# A nanobody at the surface of an Acidihalobacter LysM protein

The starting design is a 121-residue nanobody (VHH), modelled with its three CDR loops and one framework face against a LysM domain-containing protein from Acidihalobacter. All structures and binding effects here are computed, not measured, and may be mistaken.

Target sequence: MLAALKRALPSTYTVVKGNTLWAISGKKKIYGNPYEWPLIYKANASKIHSPDLIFPGQIFTINRSMTRIQIDAAIYHAKHRGAWTLTQPTGSDLKYLHESASQFMQGK

Starting nanobody: QVQLQESGGGLVQPGGSLRLSCAASGFTLGDSDMSWVRQAPGEGREWVSVIDSKSGSAYYVDSVKGRFTIARDNVKNTLYLLMDSLKSDDTAVYYCAKIEPKGRYNADFYWGQGTQVTVSS

Folding the sequences together gives this model.
């Protein structure tokens, strides 16, 4: 009974034509907030060379176990990312990926 | 009209080599960012390699670094993927893709029909 009434939020997302990480993150069934797109990027760093370039047919893991500081770090990165190119990550992308959320948010 | 036609796939033993070709028409290959993308049975698509049109810089997914090489022949308008030291995990349909920038965070793609690579142990 209770299991049939629960609606599990998706743990994966399959990229379709025209998608961006920004738009995927904005979907209500995903995060409902486009500024949280770096959470998808970090959870799928092995599959995403540049957050500006995702391919239809990719399957992404959607992290549902984020702490508040991890969400804050993602939003901060999204708002302060700076210049972009399609084919390679920025220096700030690499810093965000390689630091813990606490390290990334220090002094911010 | 943009067309991409892959060829050169086949059956190969582990440790073997293949060269994939992607013949392009309807655009100048050297003016476009290009990619190889693969899809194994029952899996999502995986980017394999990207080449930046302006700099010629090439990028690879970690699982193929040191084994695969992306190359362009702008005279023949053809993209290549040279695959060495093939493993069973490399078994997939390989697609050539032309990347069309559409603004911030956004790209469109033109795809070939794909070529099958099978690495049989």
């Amino acid at each position: 009974m209770l299991a049939a009434l629960k609606r599990a939020l998706p743990s994966t997302y399959t990229v379709v034509k025209g998608n961006t990480l920004w738009a995927i993150s904005g979907k209500k069934k995903i995060y409902g907030n486009p500024y949280e797109w770096p959470l998808i990027y970090k959870a799928n760093a092995s599959k995403i060379h540049s957050p500006d370039l995702i391919f239809p047919g990719q399957i992404f893991t959607i992290n549902r176990s984020m702490t508040r500081i991890q969400i804050d770090a993602a939003i901060y990165h999204a708002k302060h990312r700076g210049a972009w190119t399609l084919t390679q990550p920025t220096g700030s992308d690499l810093k965000y990926l390689h630091e813990s959320a606490s390290q990334f948010m220090q002094g911010k | 009209q943009v067309q991409l036609q892959e060829s050169g796939g086949g059956l190969v033993q582990p440790g073997g080599s293949l060269r994939l070709s992607c013949a392009a028409s309807g655009f100048t290959l050297g003016d476009s960012d290009m990619s190889w993308v693969r899809q194994a049975p029952g899996e999502g698509r995986e980017w394999v390699s990207v080449i930046d049109s302006k700099s010629g810089s090439a990028y690879y997914v970690d699982s193929v670094k040191g084994r695969f090489t992306i190359a362009r022949d702008n005279v023949k308008n053809t993209l290549y993927l040279l695959m060495d030291s093939l493993k069973s995990d490399d078994t997939a349909v390989y697609y050539c893709a032309k990347i069309e920038p559409k603004g911030r965070y956004n790209a469109d793609f033109y795809w070939g029909q794909g070529t099958q690579v099978t690495v049989s142990s």

Numbering runs sequentially along each chain, without an antibody scheme.

The target's Phe55 sits among the binder's Ser35, Val37, Trp47, Phe109 and Trp111. Binder Asp33, Val50 and Asp52 meet target Thr87, while CDR3 reaches target Thr20, Leu53, Trp84 and Leu86. In the binder's framework, Arg45 and Trp47 hydrogen-bond to the target backbone at Gly57 and Lys47, respectively.

Every mutation is in the binder. Each mutant is built on and compared with the baseline, the best design so far.

## CDR2 and its neighbors in CDR1 and CDR3

What does Y59R, a positive charge in CDR2, do?

Result: It is predicted to weaken binding greatly. Tyr59 lies against target His49 and Gln88 and hydrogen-bonds to the latter. A long, charged side chain may suit this pair poorly, but the model cannot place the mutant reliably, so its contacts are unknown.

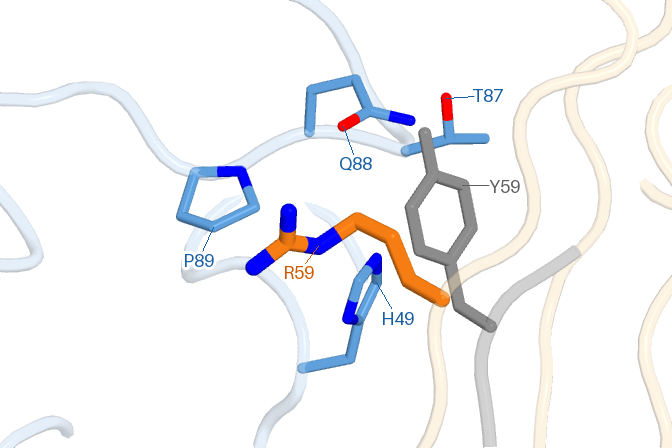
Y59R is shown beside target His49, Thr87 and Gln88, with the old side chain gray, the new one orange and target residues blue. These views use one predicted model apiece and draw its polar contacts as dashes; a bond that most other predictions lack is treated as absent in the text.

How does F109W, a larger ring in CDR3, fare?

Result: Predicted affinity is much lower. Phe109 rests on a nonpolar patch formed by target Leu53, Phe55 and Pro56. No dependable complex emerges with tryptophan, which may be too bulky for the space.

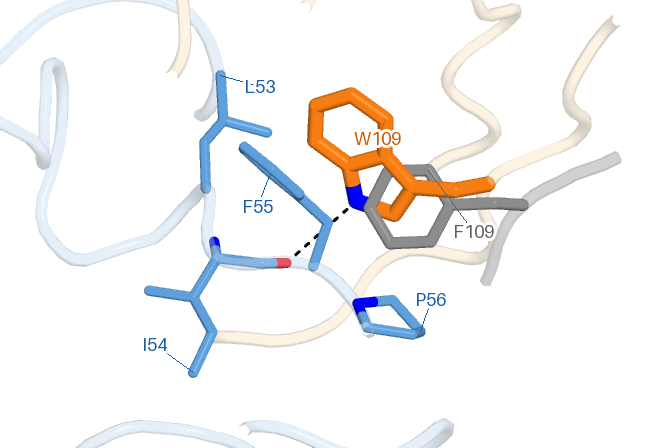
F109W is shown with target Leu53, Ile54, Phe55 and Pro56.

What happens with D33W in CDR1 plus Y59T in CDR2?

Result: This mutant is less likely to bind, by the model. It replaces the aspartate beside target Thr87 with a large ring and removes the ring beside target His49 and Gln88. Its placement is uncertain, and neither mutation can be blamed alone.

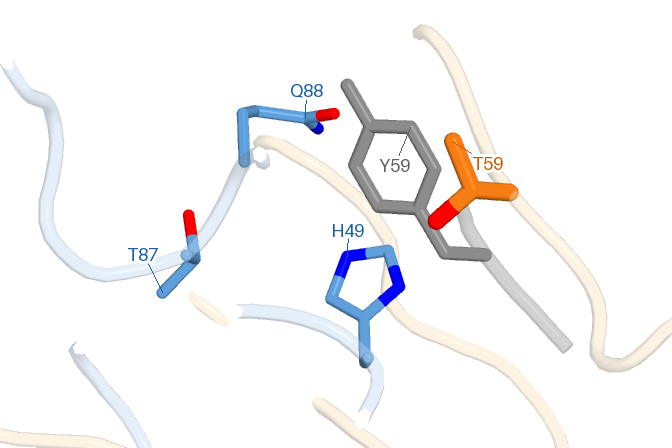
Y59T appears near target His49, Thr87 and Gln88.

And V50Y in CDR2 together with I99N in CDR3?

Result: The pair is computed to be strongly unfavorable. In the baseline, Val50 contacts target Thr87 and Ile99 contacts target Leu53. Crowding by tyrosine or lost hydrophobic contact with asparagine could be responsible, but there is no trustworthy structure to decide between them.

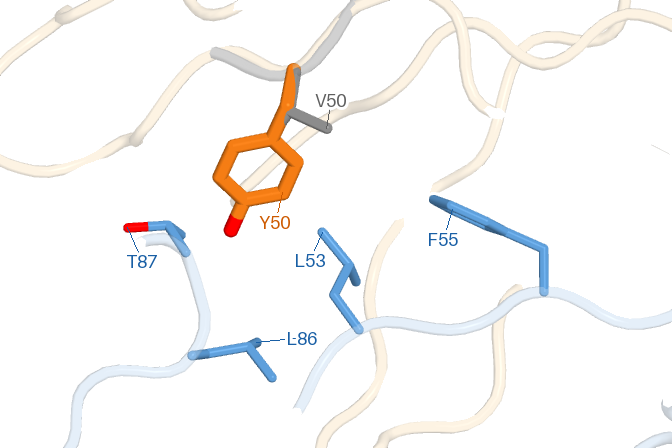
V50Y is drawn among target Leu53, Phe55, Leu86 and Thr87.

What follows from P101L in CDR3?

Result: It is predicted to weaken binding. Pro101 sits against target Leu86, and the leucine mutant has no well-defined position on the target. Leucine is also nonpolar, so proline's compact shape or its restraint on the backbone may be what matters.

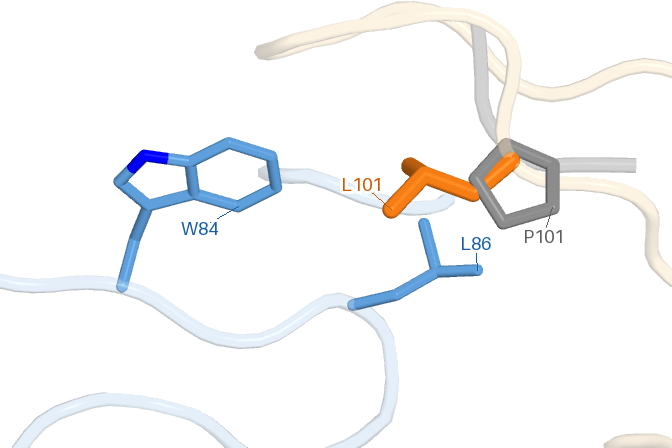
P101L is shown beside target Trp84 and Leu86.

How does F109V, a smaller side chain in CDR3, compare?

Result: Predicted affinity is lower. Valine keeps the hydrophobic character but probably cannot span target Leu53, Phe55 and Pro56 as phenylalanine does, though its own contacts are unresolved. The starting design is still the baseline.

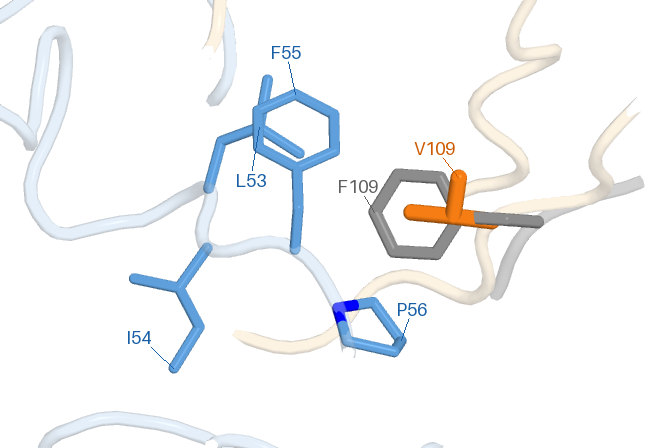
F109V appears with the target stretch from Leu53 to Pro56.

What does Y59S, a small hydroxyl side chain in CDR2, do?

Result: It is predicted to strengthen binding, and Y59S enters the baseline. Ser59 keeps the hydrogen bond to target Gln88 and the contact with target His49, gives up packing against Gln88, and adds a hydrogen bond to His49. A hydroxyl held near the backbone seems well placed for both polar partners. Elsewhere, binder Phe109 gains contact with target Ile54.

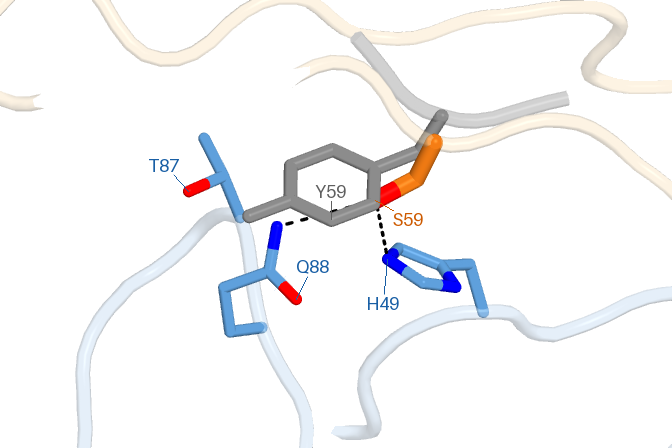
Y59S is shown with target His49, Thr87 and Gln88.

What if D52E is combined with S59Y, both in CDR2?

Result: The combination is computed to be unfavorable. Binder Glu52 hydrogen-bonds to target Thr87 as aspartate does, while the returning tyrosine loses the hydrogen bond to target His49. Undoing Y59S may be enough to explain the drop, leaving glutamate's share unclear.

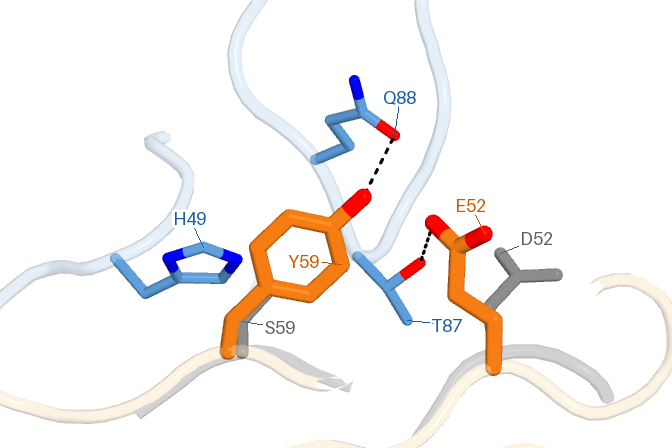
S59Y and D52E are drawn near target His49, Thr87 and Gln88.

## The Phe55 patch and the CDR3 rim

What is the effect of S35G, which removes a CDR1 side chain?

Result: By the model, the mutant is less likely to bind. Ser35 touches target Phe55, whereas glycine makes no consistent contact. Farther away, binder Asn106 loses target Thr20, binder Tyr105 gains target Asp52, and binder Arg104 approaches the like-charged target Arg81. Both the local gap and these shifts may contribute.

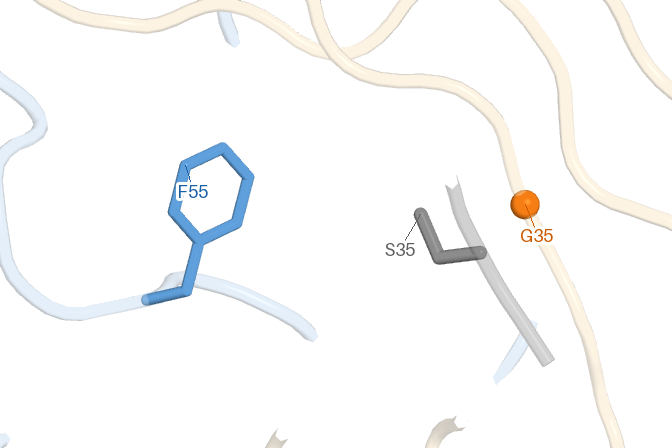
S35G is shown next to target Phe55.

How does D108E, a longer acid in CDR3, fare?

Result: Predicted affinity is lower. Both acids only graze target Lys17, so the added reach brings no salt bridge. Binder Phe109 loses its contact with target Ile54, but the contacts offer no clear explanation.

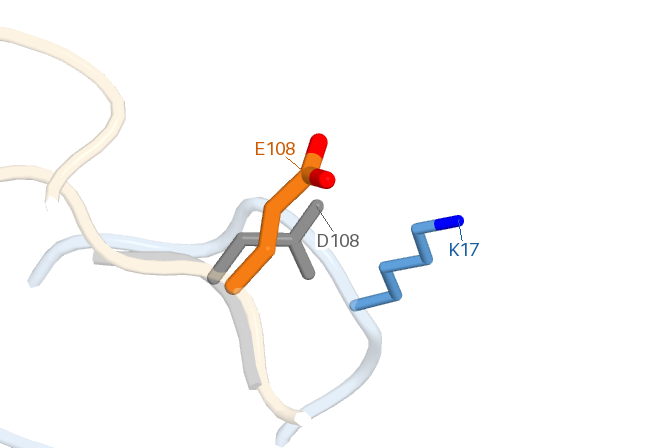
D108E is shown near target Lys17.

What comes of R104I, trading a CDR3 charge for a branched hydrocarbon?

Result: The mutation is computed to be unfavorable. Isoleucine lies against target Trp84 just as arginine does, and binder Tyr105 even gains contacts with target Asp52 and Trp84. These changes do not account for the outcome, although arginine's flat, charged tip generally pairs well with aromatic rings.

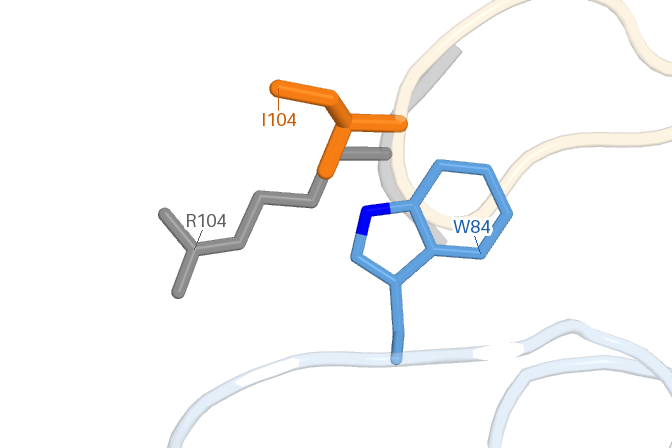
R104I appears beside target Trp84.

What about F109L in CDR3?

Result: It is predicted to weaken binding. The baseline's Phe109 spans target Leu53, Ile54, Phe55 and Pro56, while leucine reaches only Phe55. Taken with tryptophan and valine, this suggests that the patch favors phenylalanine's particular size and flat shape.

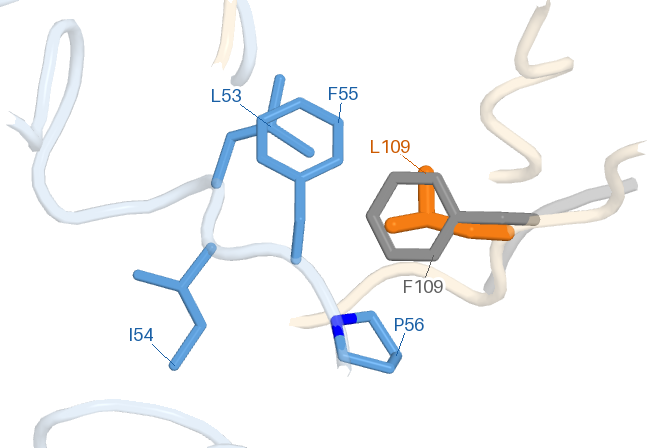
F109L is drawn with target Leu53, Ile54, Phe55 and Pro56.

What happens when S57T in CDR2 accompanies Y105G in CDR3?

Result: Predicted affinity is higher, and both mutations join Y59S in the baseline. Ser57 has no lasting contact, while Thr57 brushes target Gln88. Tyr105's packing against target Thr20 gives way to glycine's faint contacts with target Thr20, Trp22, Asp52 and Trp84, and binder Phe109 loses target Ile54. Glycine may let the loop settle more comfortably, but the contacts do not explain the gain, and neither mutation is tested alone.

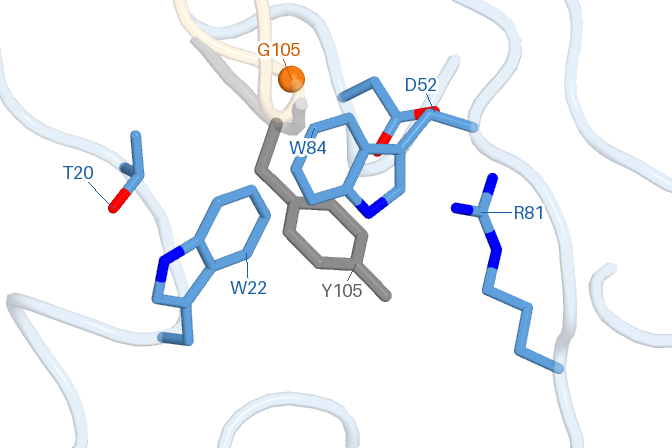
Y105G is shown among target Thr20, Trp22, Asp52, Arg81 and Trp84.

How do S35F in CDR1 and T57V in CDR2 act together?

Result: The model makes this mutant far less likely to bind, and finds no convincing arrangement for it. A ring replacing Ser35 could overfill the space around target Phe55, while valine removes a hydroxyl near target Gln88. The two effects cannot be separated.

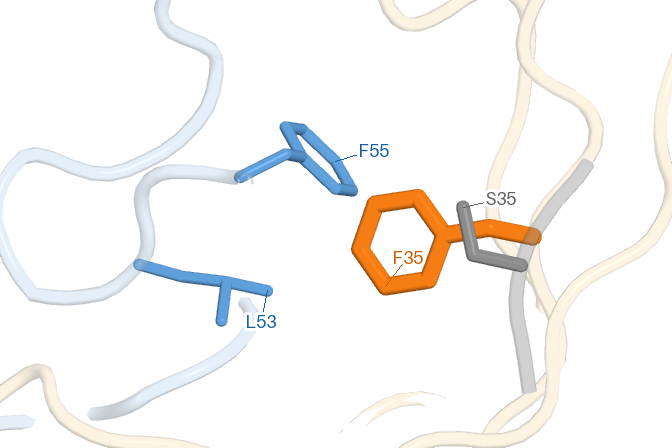
S35F appears with target Leu53 and Phe55.

## The loops around target Trp84 to Gln88

What does P101K, a flexible, charged residue in CDR3, do?

Result: It is computed to be unfavorable. Lysine keeps proline's contact with target Leu86 and also reaches target Trp84, so wider contact is no guarantee of a gain. As with leucine, losing proline's hold on the loop shape is a plausible cost.

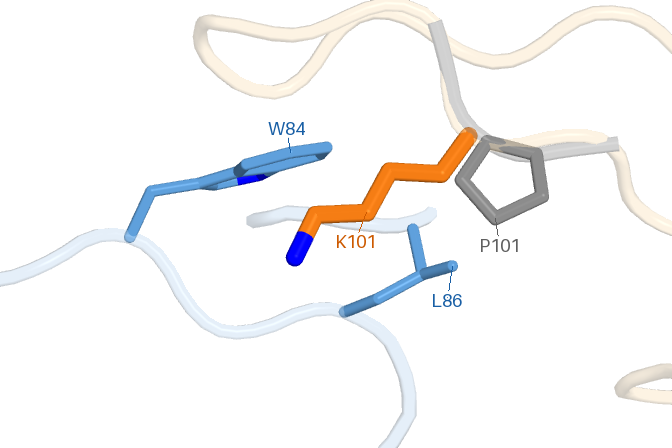
P101K is drawn beside target Trp84 and Leu86.

How does D52Y, an aromatic ring in CDR2, fare?

Result: Predicted affinity falls sharply. Binder Asp52 hydrogen-bonds to target Thr87, a bond that glutamate also makes. Tyrosine may be too large to preserve that geometry, though the modelled complex is too uncertain to show it.

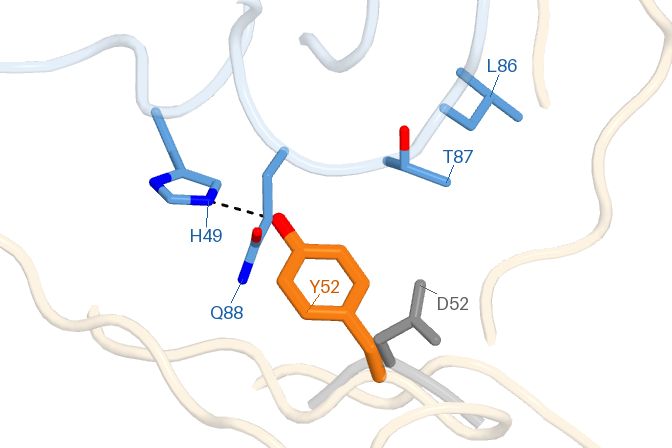
D52Y is shown with target His49, Leu86, Thr87 and Gln88.

What if S59Y in CDR2 is paired with N106G in CDR3?

Result: Predicted binding is essentially unchanged, and the baseline stays. Tyrosine again lies against target His49 and Gln88 without the hydrogen bond to His49. Asn106's contact with target Thr20 becomes glycine's glancing approach to target Thr20, Asp52, Trp84 and Leu86. Given the earlier preference for Ser59, N106G may offset a cost, but it is not tested separately.

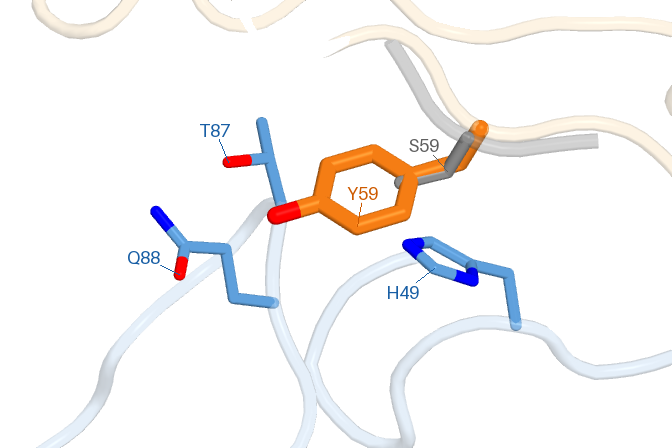
S59Y appears beside target His49, Thr87 and Gln88.

What is the effect of K102I, which removes a positive charge from CDR3?

Result: It is predicted to strengthen binding, and K102I is kept. Neither lysine nor isoleucine holds a contact with the target here. However, binder Asn106 gains a hydrogen bond to the backbone of target Gly18, and binder Asp108 forms a salt bridge with target Lys17. The effect therefore appears indirect, perhaps through a change in loop shape or local charge.

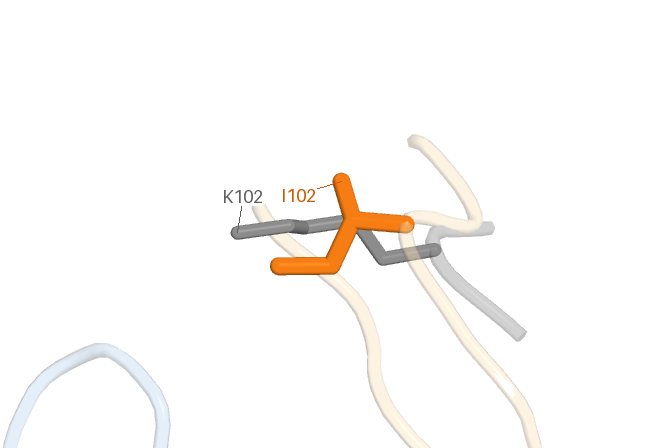
K102I is shown with no target residue close enough to draw.

## The interface as a whole

The best design carries S57T, Y59S, K102I and Y105G. Its predicted binding is far stronger than that of the start, and its interface is modelled with confidence.

Final nanobody: QVQLQESGGGLVQPGGSLRLSCAASGFTLGDSDMSWVRQAPGEGREWVSVIDSKSGTASYVDSVKGRFTIARDNVKNTLYLLMDSLKSDDTAVYYCAKIEPIGRGNADFYWGQGTQVTVSS

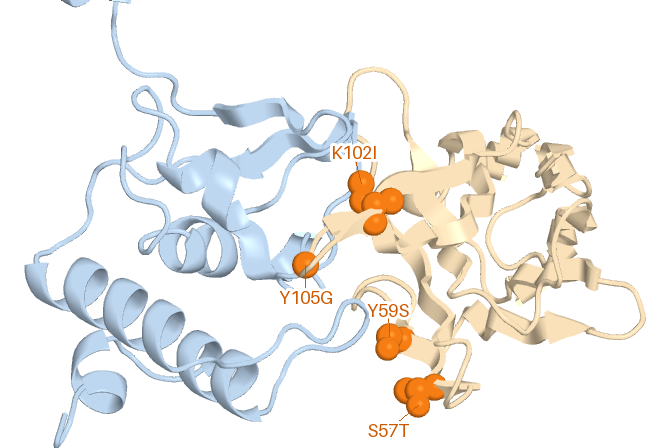
The whole final complex is shown with the target pale blue, the binder pale orange and the side chains that differ from the start as orange spheres.

The predictions favor a closely fitted, mostly nonpolar surround for target Phe55. That means phenylalanine at binder position 109 and a small serine at 35, alongside the framework's Val37, Trp47 and Trp111, which are never varied. Binder Ile99 covers neighboring target Leu53.

Toward target His49, Thr87 and Gln88, they favor short hydrogen-bonding side chains, namely binder Asp52 and Ser59. In CDR3, they favor Pro101 against target Leu86, Arg104 against target Trp84 and Asp108 paired with target Lys17, with binder Ile102 apparently helping indirectly. Binder Thr57 and Gly105 are supported only as a pair.

By the same predictions, the changes to avoid in the binder are arginine at 59, tyrosine at 52, glycine at 35, isoleucine at 104, a longer acid at 108, and larger or smaller substitutes for Phe109. Replacing Pro101 is also disfavored. Large rings at binder positions 33, 35 and 50 deserve caution, though each is seen only alongside another mutation.